Editing a minibinder against the tyrosine recombinase XerC

The target was XerC from Bacillota: MSEVKPLTDYSVVLDFGDYLREKNERDYVLYWTGIYTGRRIGDILPLKVRDIKNKDRICFLESKTNKKADIIIHPELKKIFQKYCEGKSSYEYVFPNNRKPPKPITRVRVWQILNEAAQAFCYTENIGCHTLRKTFGYWLYQNSKDVVAIKELLNQSDISITKRYIGIDQKCKDDLVCQLPFVEK

The starting binder had 69 residues: MEKEIRKQLKEYVYEALHKGPFEEYEESFDRLLFMAKKTGNKELYEEVKKEAERVDKEYFKRLEEEKNQ

Computed backbone of the complex, before any changes:
Amino acid sequence: MSEVKPLTDYSVVLDFGDYLREKNERDYVLYWTGIYTGRRIGDILPLKVRDIKNKDRICFLESKTNKKADIIIHPELKKIFQKYCEGKSSYEYVFPNNRKPPKPITRVRVWQILNEAAQAFCYTENIGCHTLRKTFGYWLYQNSKDVVAIKELLNQSDISITKRYIGIDQKCKDDLVCQLPFVEK
Amino acid sequence: MEKEIRKQLKEYVYEALHKGPFEEYEESFDRLLFMAKKTGNKELYEEVKKEAERVDKEYFKRLEEEKNQ
């Protein structure tokens, strides 16, 4: 009932991005950072320009696990970063609020940003900050079917948790069975 | 429902501030905001937002202190 949902419709993923691009460039960049890296919002918000500008990878250190997550920057995200970081100081937060001195925007603000976009499209599912990470996992699964690799990308210890993140359902399982290639002649 | 939301809010605040790591409670955060907004109770929604913002403020304060070490 209250489970946070991924964005599983390709056109909805693009529509959210287009909406945010027109409203606020910071929020647009934040959205695609979440989608392309699958990191928790608390790891994304404190990023500084020096962490992403002219980089091929972003190194995240997840505090609970002390595991490093060295994430390749997708070519499309790299284009977004290059444009966004033009003229910005390496010391600036990538996602600053309007205060002086600036600090990262809050998770409440991110939740509101995403739900304002949902409201504009009459999208009624429970979405929030975690939606970005679940959307990353869902679309990786659609492209590769490699649950173990996705588990590693998400730094998860239990593959059953990964299944929840990527939306494996009965249709997915049925399709896999029906793809078995054996035909008796 | 509202009583359960307030109970879960207290649990979230305690766990996020005292057990950490802060990042592990992201889905719980989303659920609290969604459930509170869905009730239509504006006072409850504002209470949840205020507490969630307080948790975030404390998290970033701790993060800045760690970087200055």

The binder's second helix lay across the target's Arg40, Trp111 and His130, while its third ran past Val108, Arg107 and Pro46. All structures and changes in binding were computed, not measured. Each step edited the parent sequence, the best design so far. Edited residues are the binder's, and their partners are the target's.

1. F22I and E27D changed Phe22, which rested against Arg107, and Glu27, which touched Val4 and His130 and formed a salt bridge with Lys134. The predicted association deteriorated sharply. No reliable pose emerged, though aspartate may have been too short to reach Lys134.

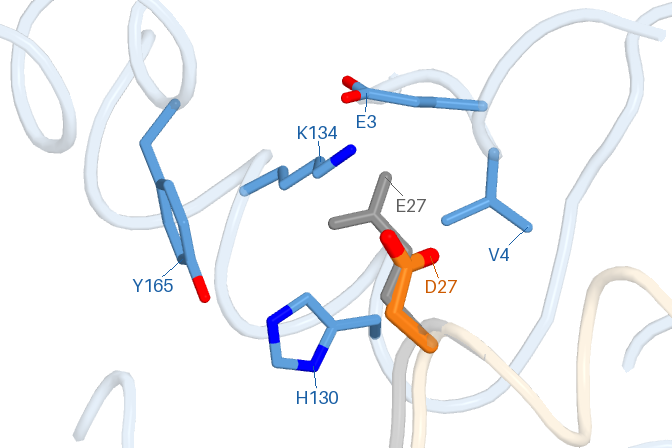
E27D near target Val4, His130 and Lys134, with the old side chain gray, the new one orange and target residues blue. Throughout, dashed lines are the polar contacts of just the one model drawn; the text follows the consensus of the predictions, so the two can differ.

2. E23R and E24S replaced Glu23, hydrogen-bonded to Ser63, and Glu24, salt-bridged to Arg40. The binder was expected to bind worse. Arg23 touched Lys64 and Ser24 hydrogen-bonded to Arg107, while binder Glu26 left Cys129 and His130. Removing acids beside basic target residues probably shifted the pose.

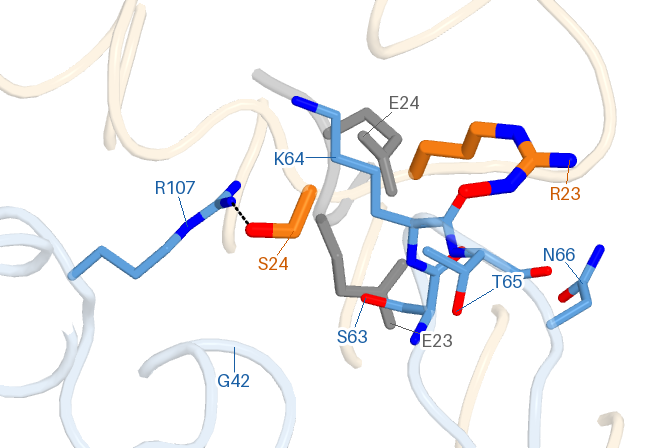
E23R and E24S near target Ser63, Lys64 and Arg107, with the old binder overlaid on the new pose.

3. E27I, R31Q and L63W altered Glu27 beside Lys134, Arg31 beside Ser2 and Leu63 against Pro46. Modelled binding fell far below the parent's. The pose was uncertain, although isoleucine could not have kept the salt bridge.

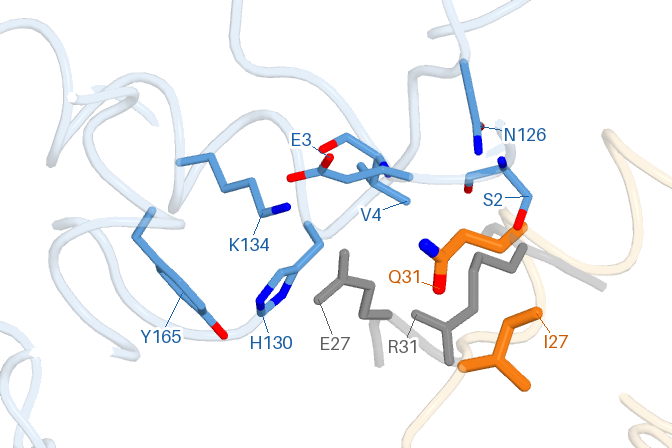
E27I and R31Q near target Ser2, His130 and Lys134, overlaid on the parent's pose.

4. Y25F, F60N and E64G changed Tyr25, which grazed Arg107, Phe60, which covered Leu45 and Pro46, and Glu64, hydrogen-bonded to Tyr93. This variant was a weaker predicted binder. None of the new residues held a lasting contact, and uncovering the hydrophobic patch plausibly contributed.

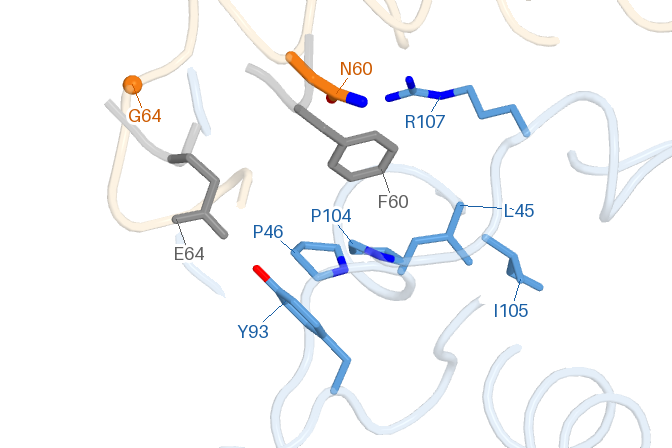
F60N and E64G near target Leu45, Pro46 and Tyr93.

5. F22L, E26R and V55L replaced Phe22 beside Arg107, Glu26, hydrogen-bonded to His130 and the Ile41 backbone, and Val55, which had no stable partner. The computed association worsened greatly, leaving no trustworthy pose. Arginine may have been too long and too positive for a site beside Arg40.

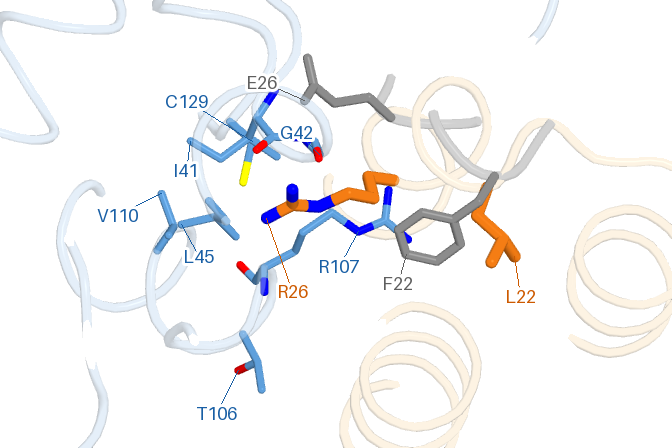
E26R and F22L near target Ile41, Arg107 and Cys129, overlaid on the parent's pose.

6. E27Y and F60L removed the acid facing Lys134 and the ring over Leu45 and Pro46. The binder was predicted to bind far worse. It could not be placed with confidence, so either loss might have been responsible.

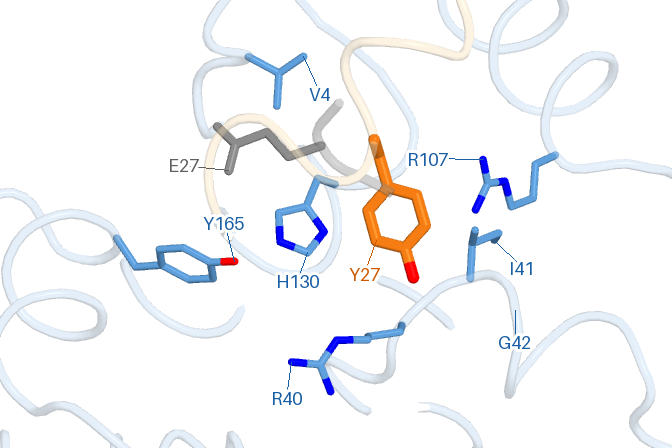
E27Y near target Val4, Arg40 and His130.

7. F22Y, E27K and L63D changed the residues contacting Arg107, Lys134 and Pro46, respectively. Modelled binding dropped steeply, with no dependable pose. Lysine could have repelled Lys134, and aspartate offered little hydrophobic surface to Pro46.

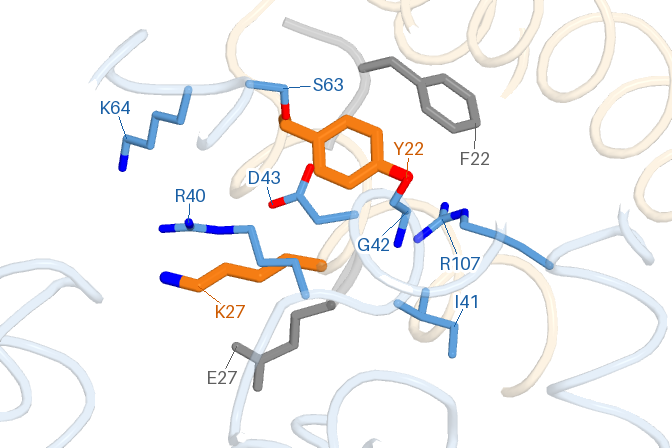
E27K and F22Y near target Arg40, Lys64 and Arg107.

8. F22Y and E27D added a hydroxyl to the ring against Arg107 and shortened the acid paired with Lys134. The variant was a much weaker predicted binder, again with an uncertain pose. Every Glu27 replacement had fared badly, suggesting that both length and charge mattered, but none was tested alone.

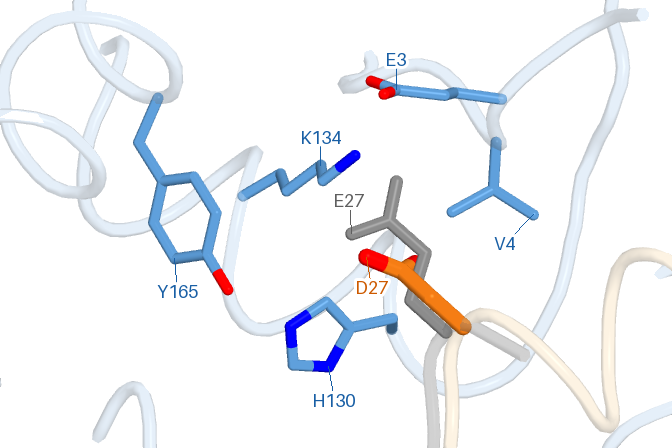
E27D near target Val4, His130 and Lys134.

9. Y45L and K49M replaced Tyr45, against Trp111, and Lys49, against Val108. The predicted association improved, and this became the parent sequence. Leu45 made no lasting contact, Met49 touched Val108 and Gln112, and binder Phe29 gained Trp111. Uncharged methionine probably suited this hydrophobic patch, though the two edits were not separated.

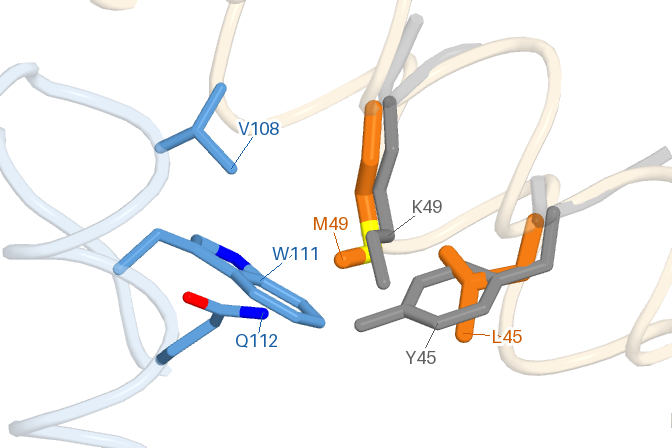
K49M and Y45L near target Val108, Trp111 and Gln112.

10. D30N, R31Q and M49S changed Asp30, hydrogen-bonded to the Cys129 and His130 backbone, Arg31 beside Ser2, and Met49 on Val108 and Gln112. The binder was expected to bind much worse. Asn30 lost the His130 bond, Gln31 moved to Met1, and Ser49 only brushed its partners. A carboxylate can accept backbone hydrogen bonds on both oxygens, which asparagine probably could not match.

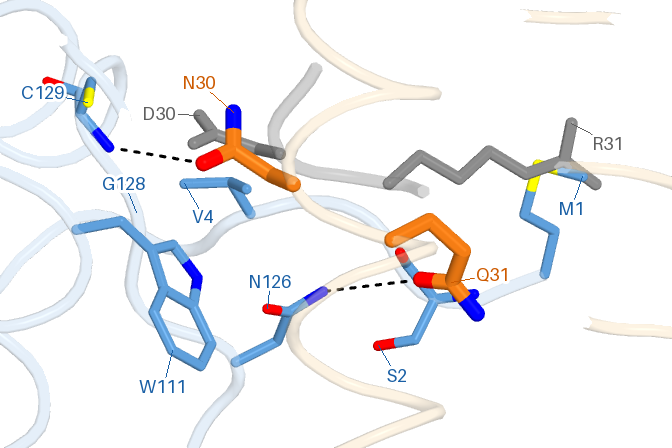
D30N and R31Q near target Met1, Ser2 and Cys129.

11. E23R, F34K and E64K replaced Glu23, bonded to Ser63 but near the like-charged Asp43, Phe34 on Ser2 and Asn126, and Glu64, bonded to Tyr93. Computed binding deteriorated greatly. Arg23 formed a salt bridge with Asp43 but lost Ser63, Lys34 kept only Asn126, and Lys64 had no stable partner. Added positive charge may have suited this largely basic surface poorly.

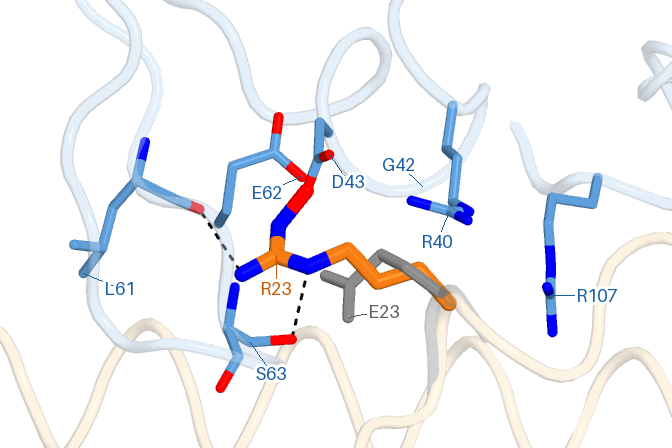
E23R near target Arg40, Asp43 and Ser63.

12. E26T, F29W and L33W altered Glu26, bonded to Ile41 and His130, Phe29 among Arg107, Val108, Trp111 and Cys129, and Leu33 on Trp111. The variant was a weaker predicted binder. Thr26 bonded to Arg107 instead, and Trp29 only skimmed that residue, while Trp33 spread over Arg107, Val108 and Trp111. Threonine was probably too short for the original bonds, and the larger rings may have displaced the helix.

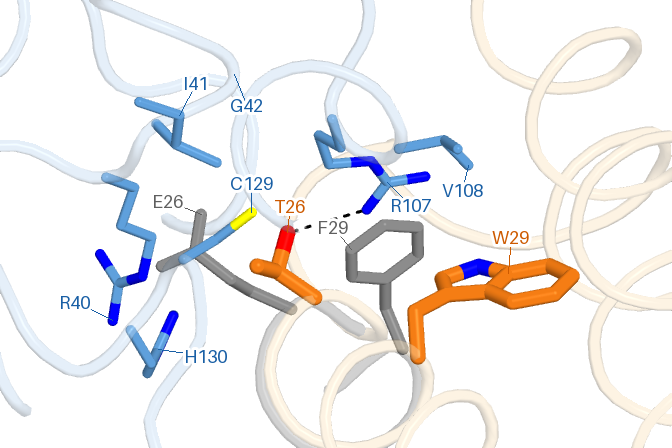
E26T and F29W near target Ile41, Arg107 and His130.

13. P21L, M49K and K67E changed Pro21 against Lys64, Met49 on Val108 and Gln112, and Lys67 near the like-charged Lys48. The modelled association deteriorated. Leu21 kept Lys64, Lys49 lost Gln112, and Glu67 formed salt bridges with Lys48 and Arg50. Losing methionine, or proline's restraint on the loop, may have outweighed those bridges.

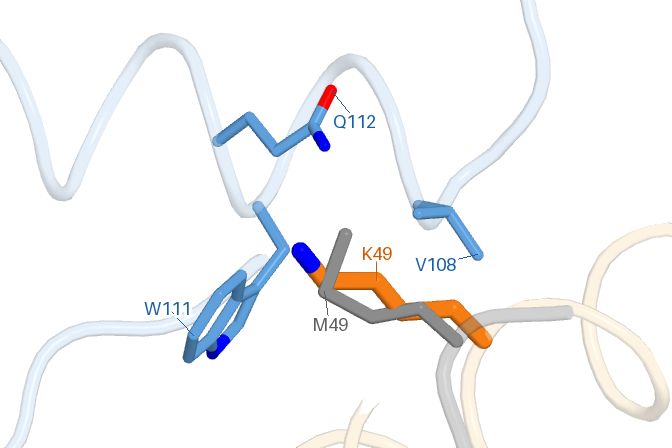
M49K near target Val108, Trp111 and Gln112.

14. E53D, K57Y and K67E changed Glu53, which bonded to Thr106 and touched Val108, and Lys57 and Lys67, near the positive Arg99 and Lys48. The binder was predicted to bind better and became the parent sequence. Asp53 kept the same contacts, Tyr57 lay against Arg99 and Thr106, and Glu67 paired with Lys48 and Arg50. Relieving repulsion probably helped, although no edit was isolated.

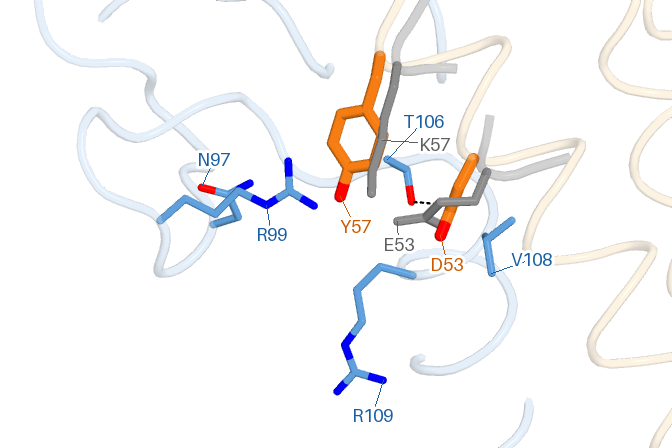
E53D and K57Y near target Arg99, Thr106 and Val108.

15. F22A, F34Y and Y59W replaced Phe22 on Gly42 and Arg107, Phe34 on Ser2 and Asn126, and Tyr59, which grazed Gly42. Predicted binding held about steady, so the parent sequence stayed. Ala22 lost its contacts, Tyr34 kept the same partners, and Trp59 bonded to the Gly42 backbone and touched Ser63. Binder Glu26 lost its Ile41 and His130 bonds. Gains may have offset losses, and Phe22 appeared dispensable in this combination.

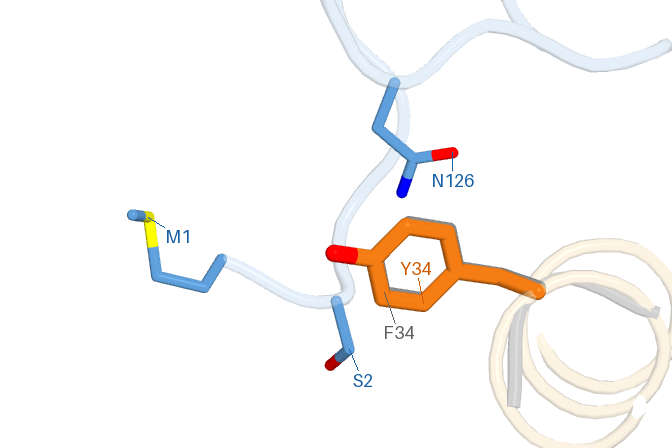
F34Y near target Met1, Ser2 and Asn126.

The best design came from step 14, carried Y45L, K49M, E53D, K57Y and K67E, and was predicted to bind far better than the start: MEKEIRKQLKEYVYEALHKGPFEEYEESFDRLLFMAKKTGNKELLEEVMKEADRVDYEYFKRLEEEENQ

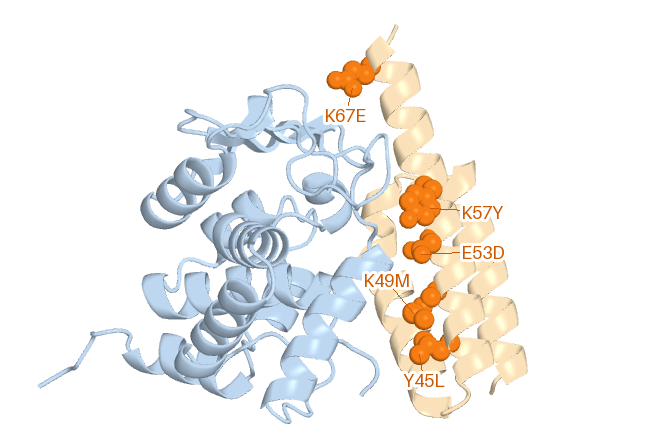
The final complex, with the target pale blue, the binder pale orange and side chains that differ from the start as orange spheres.

Edits always came in groups, so lessons about single positions remain inferences. The predictions favor an acidic second helix on the binder: Glu23 bonding to target Ser63, Glu24 pairing with Arg40, Glu26 bonding to Ile41 and His130, and Asp30 meeting the backbone of Cys129 and His130. They also favor keeping binder Glu27, although its final contact was with His130 rather than Lys134.

Hydrophobic target patches appear to want nonpolar partners: binder Phe29, Leu33 and Met49 around Val108 and Trp111, and Phe60 and Leu63 over Leu45 and Pro46. Elsewhere on the third helix, the models favor binder Asp56 against Arg107, Tyr57 against Arg99, and acids at 64 and 67 facing Lys103, Lys48 and Arg50. They argue against adding positive charge opposite this basic surface, shortening or neutralizing the central acids, and putting small polar residues over the hydrophobic patches.